The binder, a nanobody, covered a patch of histidinol-phosphatase from Actinomycetes formed by two helices and the loops following the second, where leucines and alanines lie among charged side chains. All the structures and binding effects described here came from computational prediction, and none was measured at the bench.

Target sequence: MSDDRAARIGLALRLAERAGVLSKHYFEDGTLSVQTKRDGTPVTEADREIEQTMRDAVAAHFPHDGFVGEEFPDDDGDSGYTWIVDPIDGTKSFVRGVPLYANLIALQEGDEIVFGIINMPSAGIVVHAERGKGCFRNGAPVRVSDRTTLDGAYVMATWLEDWEPEVVGDLRTQGVTVRTWGDAFGYAMVACGFADAVVDYTTQPYDLAPMPVIIEEAGGRFSSLDGRRVFNGGNGIASNGLIHEALRTYVTAPLAGHQDRRGVRL

Starting nanobody: EVQLVESGGGLVQAGGSLRLFCAASGFTVGDYGIAWLRQAPGKRREWVALIEPDGSTRYADSVKDRFTISRDNAKNTVSLQMNSLKPEDTAIYFCARLDEDFFDLWGQGTQVTVSS

Co-folded model of the target and the binder:
């Protein structure tokens, strides 16, 4: 069992490195940056190429594993392992030349995420964690922050247009700084203790799959906005754990007693 | 020049058989893992079979017991014997060289069409 997991983790790290090379190539291609903004084609080609490359490699090594990605239908497996990938997370950063996009890989064993990677090739950052073995940034151990209150906290947002306007104002009156250093970078910052939390109101499962193990192994807490410990609830909140419930109360307050835009009931 | 060239594709009735060949040039086929992959119209590419340098083989569940991959070191070729063909086996079939974890060399593909 653990030898089989270790071999998969080894492959996951090498897949992230190859995905990094491929995505960085597209990111730095001067002719594609103009075409990407107008028709979206180069980004779609990068996503498809990276996902297909990962699928081919996984199939060659672990033909009975499941595979969930962004660009192609899911593959069921019968090994008990499922790969969950997002070839390029942070697409708006990618198409705008902002180097904060990431390649995301999660390895699911049964019902649990046992390994996760955030790879940011243009920023030179790789964050990864295996369940029970801690969280690492570029080979060095990392932990979440130790802030116990919202006052002075840094909270990352991805899609500010998804936030009710009053939430940002209410957080400011509590002494919170909201920044848009979001997407996977926001989760990497929380794991490393550089931010205190990140809140995403709208996500796909492959956007968040690596985050539970990464955040929890760094000593933090990950949940959906309704408090469940799931990555596939359509939203997510990660924090140092100490401010998690206080923050969750504020970011869900406009939705109390009503269904939110995405069906989350509090 | 380093290349792979597929041949042997064609039209065959369901239940029939077909043998595909992959000829390697510029490298020794026995030094690498060589795989067959396929892509049906409107679908993603999927892995079919692999033969390793040591001669061990692996197959996708959808083709297991129907397809056989083999290598001829003297001719520097890999072949895929396809038996009991089904309409869902219709695809362009590619051979590819596996360099450790990734496929780094691809053939142009050969069409296989299985009529019902």
């Amino acid at each position: 069992m653990s030898d089989d997991r270790a071999a998969r983790i080894g492959l996951a790290l090498r897949l992230a490195e190859r995905a990094g090379v491929l995505s960085k190539h597209y990111f730095e291609d001067g002719t594609l940056s103009v075409q990407t903004k107008r028709d979206g084609t180069p980004v779609t080609e990068a996503d498809r190429e990276i996902e297909q490359t990962m699928r081919d490699a996984v199939a060659a090594h672990f033909p009975h594993d499941g595979f969930v990605g962004e660009e192609f239908p899911d593959d069921d497996g019968d090994s008990g392992y499922t790969w969950i990938v997002d070839p390029i997370d942070g697409t708006k950063s990618f198409v705008r030349g902002v180097p904060l996009y990431a390649n995301l890989i999660a390895l699911q064993e049964g019902d649990e995420i046992v390994f996760g990677i955030i790879n940011m090739p243009s920023a030179g950052i790789v964050v990864h964690a295996e369940r029970g073995k801690g969280c690492f940034r570029n080979g060095a151990p990392v932990r979440v922050s130790d802030r116990t209150t919202l006052d002075g906290a840094y909270v990352m947002a991805t899609w500010l247009e998804d936030w009710e306007p009053e939430v940002v104002g209410d957080l400011r009156t509590q002494g919170v700084t909201v920044r848009t250093w979001g997407d996977a970078f926001g989760y990497a910052m929380v794991a490393c203790g550089f931010a205190d939390a990140v809140v995403d109101y709208t996500t796909q499962p492959y956007d968040l799959a690596p985050m539970p193990v990464i955040i929890e192994e760094a000593g933090g807490r990950f949940s959906s906005l309704d408090g469940r410990r799931v990555f596939n609830g359509g939203n997510g909140i990660a924090s140092n754990g100490l401010i998690h419930e206080a923050l969750r109360t504020y970011v869900t307050a406009p939705l109390a007693g009503h269904q939110d835009r995405r069906g989350v009931r509090l | 020049e380093v290349q792979l060239v597929e041949s042997g594709g064609g039209l065959v009735q369901a239940g029939g058989s077909l043998r595909l060949f992959c000829a390697a040039s510029g490298f020794t086929v026995g030094d690498y893992g060589i795989a067959w992959l396929r892509q049906a119209p409107g679908k993603r590419r999927e892995w079919v079979a692999l033969i390793e340098p040591d001669g061990s083989t692996r197959y996708a569940d959808s083709v297991k017991d129907r397809f056989t991959i083999s290598r001829d070191n003297a001719k520097n070729t890999v072949s895929l014997q396809m038996n009991s063909l089904k309409p869902e086996d219709t695809a362009i079939y590619f051979c590819a060289r596996l360099d450790e974890d990734f496929f780094d060399l691809w053939g142009q593909g050969t069409q296989v069409t299985v009529s019902s």

Numbering runs sequentially along each chain and follows no antibody scheme. At the start, CDR3 lay across both helices. From the nanobody's framework, R44 and R45 formed salt bridges with target D75 and D56 respectively, and W47 rested on target A59 and P63. Mutated positions always belong to the binder, and each mutant was built on and compared with the best design so far, called the reference.

## Mutant 1: position 58

The first mutation was R to E at position 58, in CDR2, where the arginine hydrogen-bonded to the backbone of target A60. The mutant ranked worse. The glutamate only grazed target M1, probably because a carboxylate cannot donate a hydrogen bond to a backbone carbonyl.

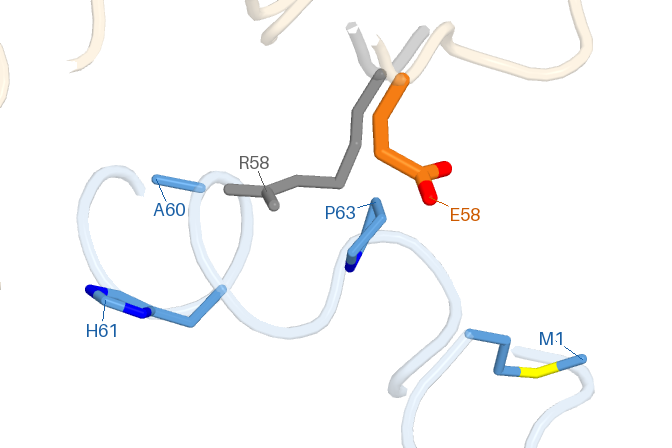
R to E at position 58 near target M1, A60, H61 and P63, with the old side chain gray, the new one orange and target residues blue. Here and below, any dashes link polar atoms that lie close in one sampled model; the description keeps to bonds found in a majority of the models.

## Mutant 2: positions 58 and 101

R to L at position 58 came with D to G at position 101, in CDR3. The arginine had bonded to target A60, while the aspartate touched target L11, salt-bridged to R14 and hydrogen-bonded to H61. The pair was predicted to be very damaging. No reliable binding arrangement emerged, plausibly because two polar anchors vanished together.

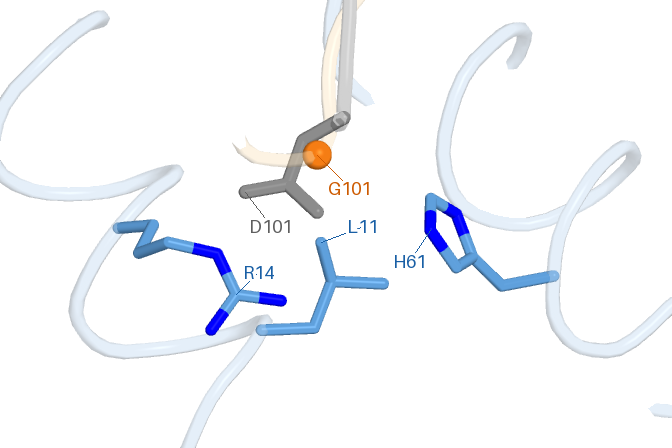
D to G at position 101, with target L11, R14 and H61.

## Mutant 3: position 50

L to F at position 50 enlarged a CDR2 residue that just brushed target A60. It was predicted to be tolerated, ranking about level, and the starting design remained the reference. The ring found no lasting contact, so its bulk apparently added nothing.

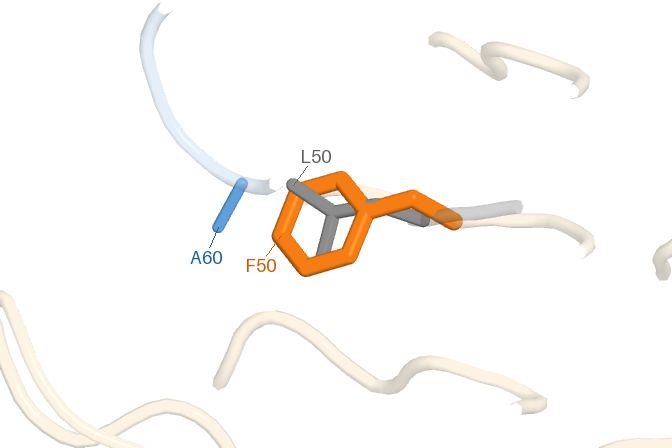
L to F at position 50, beside target A60.

## Mutant 4: positions 58 and 102

This mutant combined R to K at position 58 with F to M at position 102. The arginine had bonded to the target's A60 backbone, and the phenylalanine lay against target L15, R18, T53 and A57. Expected to be a stronger binder, it became the reference.

The lysine hydrogen-bonded to the backbone of target H61, and the methionine kept the contacts with L15 and R18. Binder L37 and W47 gained contacts with target D56 and A60 respectively, and binder D101 now bonded to target H61 through its backbone. Lysine preserves a hydrogen-bond donor, and flexible methionine may settle between the helices more easily than a ring, but neither can be credited alone.

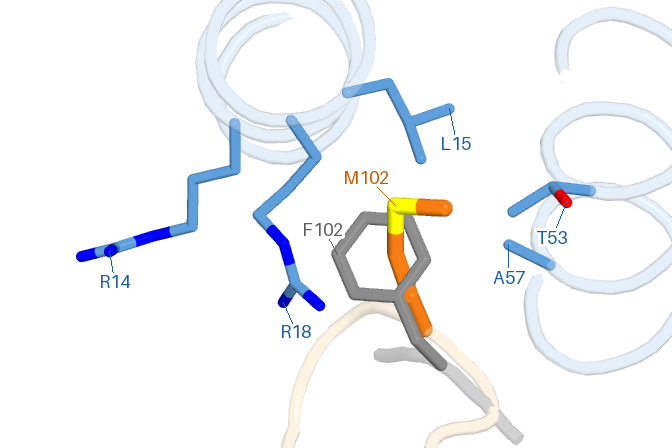
F to M at position 102, with target R14, L15, R18, T53 and A57.

## Mutant 5: positions 98 and 103

L to D at position 98 and F to N at position 103 replaced a leucine touching target H61 and a ring covering target D56 and A60. The result ranked far worse and could not be placed confidently on the target. Burying polar groups here would probably be costly, especially a carboxylate in the neighborhood of the target's D56.

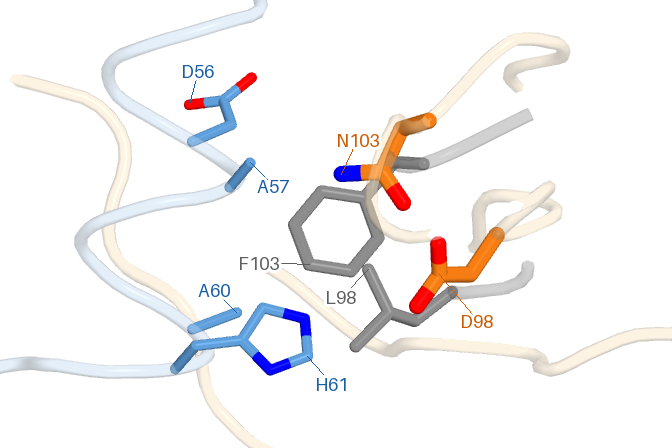
L to D at position 98 and F to N at position 103, with target D56, A57, A60 and H61.

## Mutant 6: positions 50 and 98

L to G at position 50 and L to A at position 98 trimmed leucines that grazed target A60 and leaned on target H61, respectively. The mutant was expected to be a much weaker binder. Neither small residue held a contact, and binder R44, W47 and K58 lost their respective contacts with target F72, P63 and H61. The leucines may therefore help support the wider binding face.

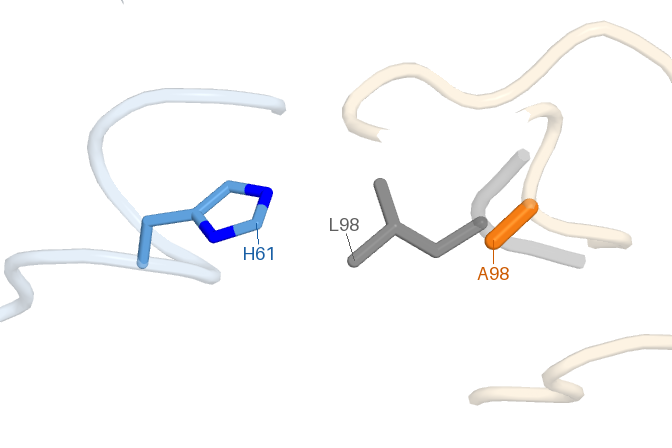
L to A at position 98, beside target H61.

## Mutant 7: position 101

D to W at position 101 replaced the aspartate that touched target L11 and paired with R14. This was predicted to be advantageous and was carried forward. The tryptophan spread over target G10, L11 and R14 and kept the backbone hydrogen bond to H61. Covering this largely nonpolar surface seemed to be worth more than the lost salt bridge.

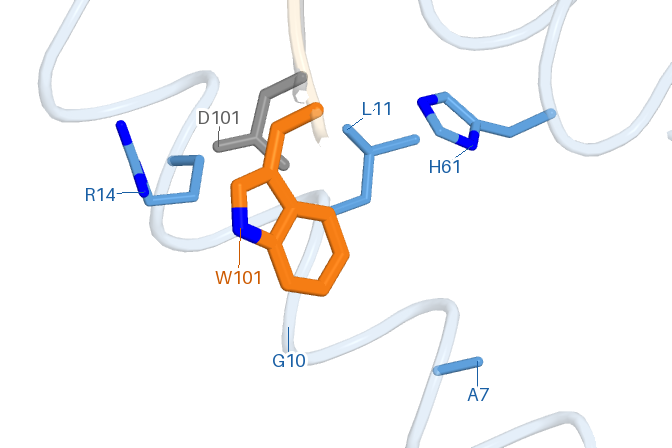
D to W at position 101, with target A7, G10, L11, R14 and H61.

## Mutant 8: positions 101 and 104

Next came W to L at position 101 with D to N at position 104. The tryptophan had covered target G10, L11 and R14, whereas the aspartate had no persistent partner. The mutant ranked better and took over as the reference.

The leucine nestled against target L11, R14 and H61, retaining the backbone bond, while the asparagine made no steady contact. Binder E100 exchanged its backbone bond to target H61 for a backbone bond and a salt bridge with R14, and binder M102 reached target A57. A smaller side chain may have let the loop seat more closely, though removing the charge at 104 could also have contributed.

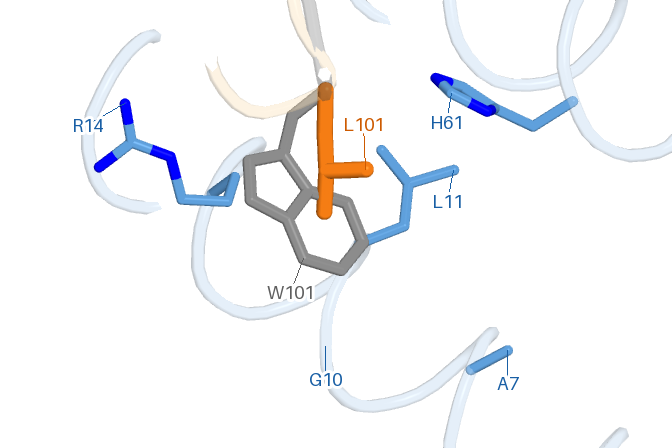
W to L at position 101, with target A7, G10, L11, R14 and H61.

## Mutant 9: positions 101 and 102

L to H at position 101 and M to H at position 102 changed the leucine on target L11, R14 and H61 and the methionine on target R14, L15, R18 and A57. Together they were predicted to be severely damaging. No convincing complex formed, perhaps because polar, rigid imidazoles suit this aliphatic surface poorly.

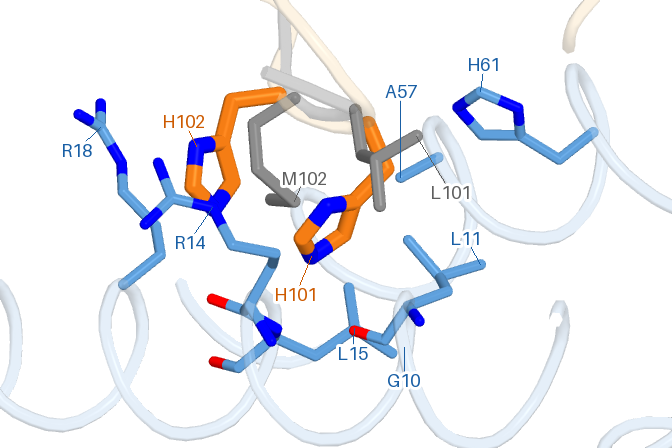
L to H at position 101 and M to H at position 102, laid onto the reference pose near target L11, R14, L15, R18, A57 and H61.

## Mutant 10: position 101

L to F at position 101 put a ring where leucine met target L11, R14 and H61. It ranked far worse. The phenylalanine kept L11, R14 and the backbone bond but no longer pressed against H61. Binder E100 lost its backbone bond to target R14, and binder M102 lost target A57. The ring may have nudged the loop out of place, although size alone is an incomplete explanation, since tryptophan had been accommodated before position 104 changed.

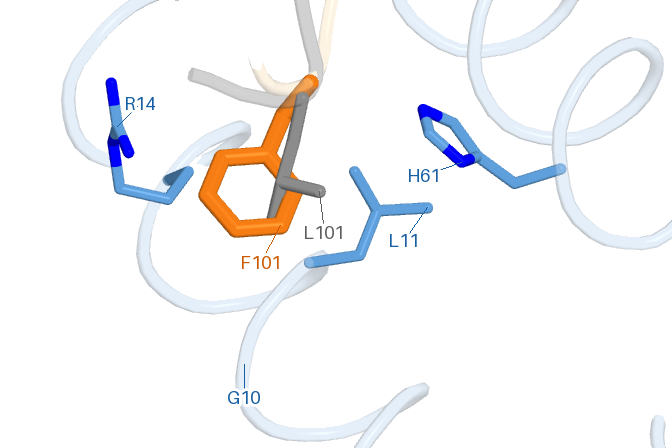
L to F at position 101, with target G10, L11, R14 and H61.

## Mutant 11: positions 58 and 100

K to R at position 58 accompanied E to Y at position 100. In the reference, the lysine bonded to the backbones of target A60 and H61 and touched P63, and the glutamate paired with target R14. This mutant was expected to bind much more weakly. The arginine kept only the A60 bond, and the tyrosine only the backbone bond to R14. Either the lost salt bridge or the reduced contact at 58 could have been responsible.

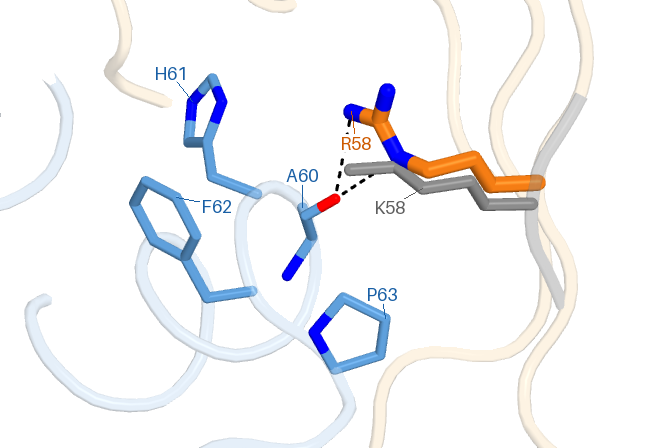
K to R at position 58, with target A60, H61, F62 and P63.

## Mutant 12: positions 101 and 103

L to Q at position 101 and F to M at position 103 altered the leucine on target L11, R14 and H61 and the ring on target D56 and A60. The combination ranked far worse, with no dependable placement. Added polarity at 101 and loss of the flat ring were both plausible causes.

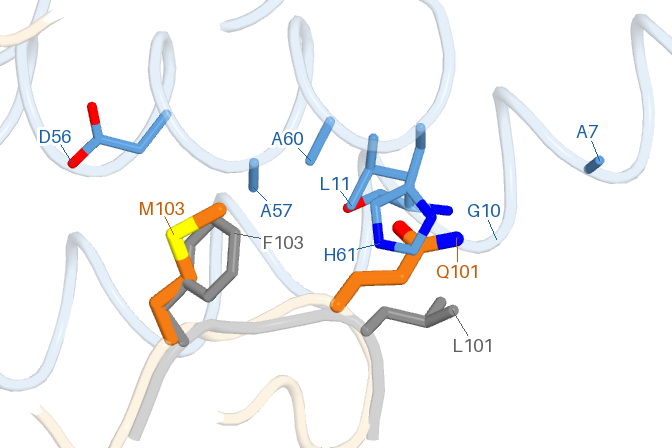
L to Q at position 101 and F to M at position 103, laid onto the reference pose near target L11, D56, A60 and H61.

## Mutant 13: positions 101 and 103

The same contacts were at stake with L to S at position 101 and F to E at position 103. These were predicted to be highly damaging, and the binding geometry became uncertain. Serine would cover little of target L11, and glutamate might be repelled by target D56.

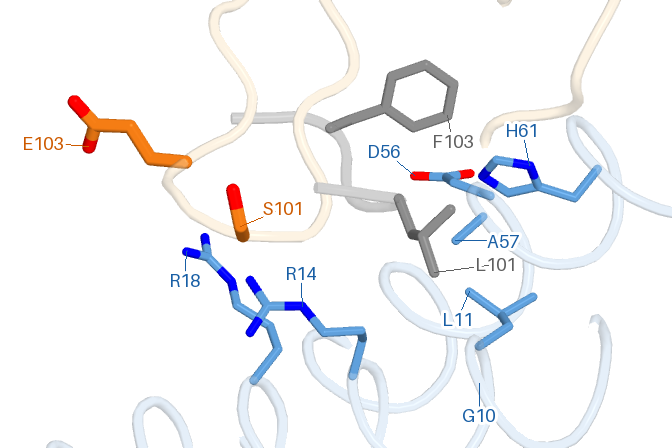
L to S at position 101 and F to E at position 103, superimposed on the reference pose near target L11, R14, D56 and H61.

## Mutant 14: position 103

F to L at position 103 changed only the residue lying over target D56 and A60. The mutant was expected to be a far weaker binder and had no trustworthy pose. Hydrophobicity alone seemed insufficient, suggesting that the ring's flat face or reach mattered.

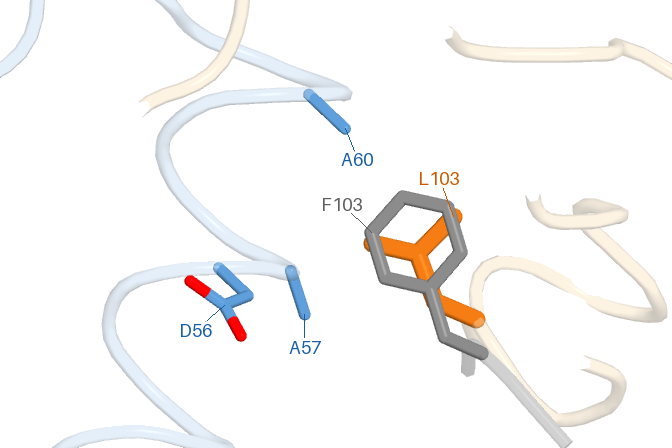
F to L at position 103, with target D56, A57 and A60.

## Mutant 15: positions 101 and 103

L to Q at position 101 was paired with F to I at position 103, replacing the leucine beside target L11 and the ring over target A60. This ranked far below the reference and gave no settled interface. Beta-branched isoleucine probably could not reproduce the ring's fit, though the glutamine may have shared the blame.

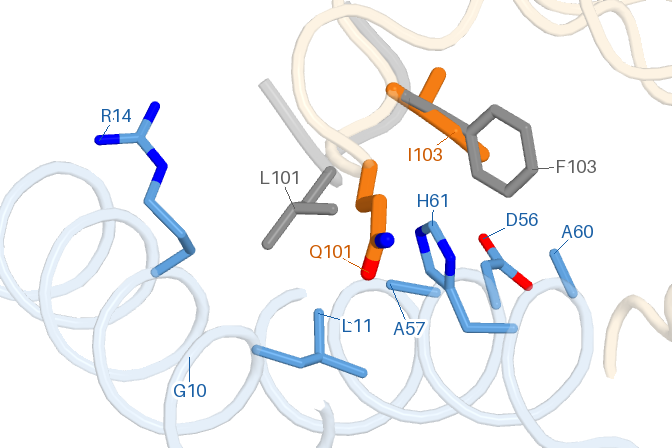
L to Q at position 101 and F to I at position 103, laid onto the reference pose near target L11, R14, D56, A60 and H61.

## Mutant 16: positions 101 and 103

L to N at position 101 with F to I at position 103 affected those same two patches. The predicted damage was again large, leaving no reliable contacts to read. A shorter amide presumably restored none of the missing nonpolar surface.

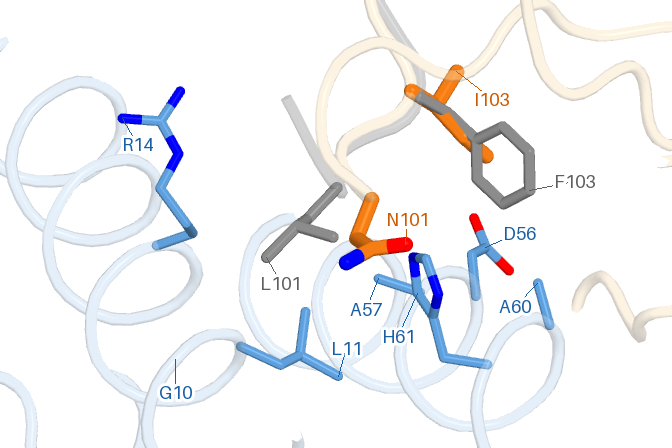
L to N at position 101 and F to I at position 103, superimposed on the reference pose near target L11, R14, D56, A60 and H61.

## Mutant 17: position 103

F to Y at position 103 added a hydroxyl to the ring on target D56 and A60. The mutant ranked far worse, and its position on the target was unresolved. The site may lack either room or a hydrogen-bond partner for that hydroxyl.

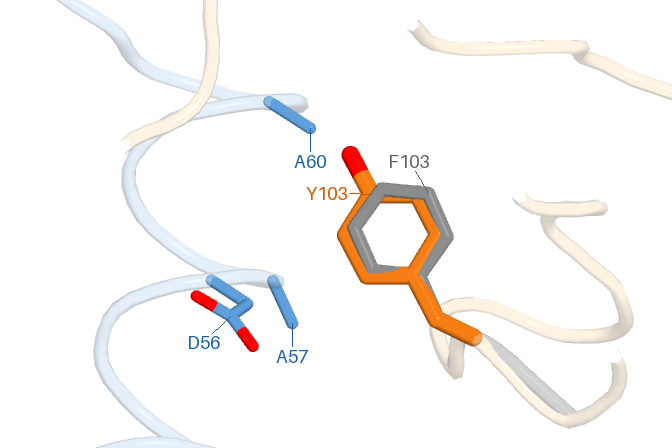
F to Y at position 103, laid onto the reference pose near target D56, A57 and A60.

## What the target wants

The best design was mutant 8, which ranked far better than the start and had a confidently predicted interface. It carried R to K at position 58, D to L at position 101, F to M at position 102 and D to N at position 104.

Final nanobody: EVQLVESGGGLVQAGGSLRLFCAASGFTVGDYGIAWLRQAPGKRREWVALIEPDGSTKYADSVKDRFTISRDNAKNTVSLQMNSLKPEDTAIYFCARLDELMFNLWGQGTQVTVSS

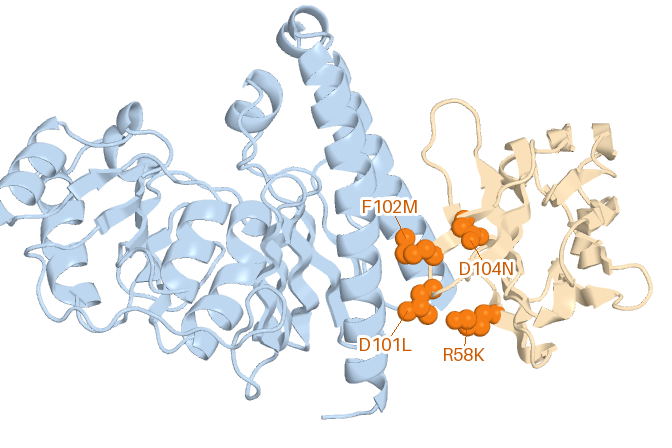
The final complex, with the target pale blue, the binder pale orange and side chains that differ from the start as orange spheres.

The predictions favored a closely fitted, nonpolar stretch of CDR3: leucine at 101 against target L11, R14 and H61, methionine at 102 between the helices, and phenylalanine at 103 over target D56 and A60. Around it they favored lysine at 58 donating hydrogen bonds to the target backbone and glutamate at 100 pairing with target R14, although the preferred residues at 58, 100, 102 and 104 were judged only through double mutants. Framework L37, R44, R45 and W47 completed the interface but were never varied.

The predictions argued against an acid at 58, phenylalanine at 101, shrinking the leucines at 50 and 98 together, and pairs of mutations that made the nonpolar stretch polar. At 103, they rejected even leucine and tyrosine in place of phenylalanine.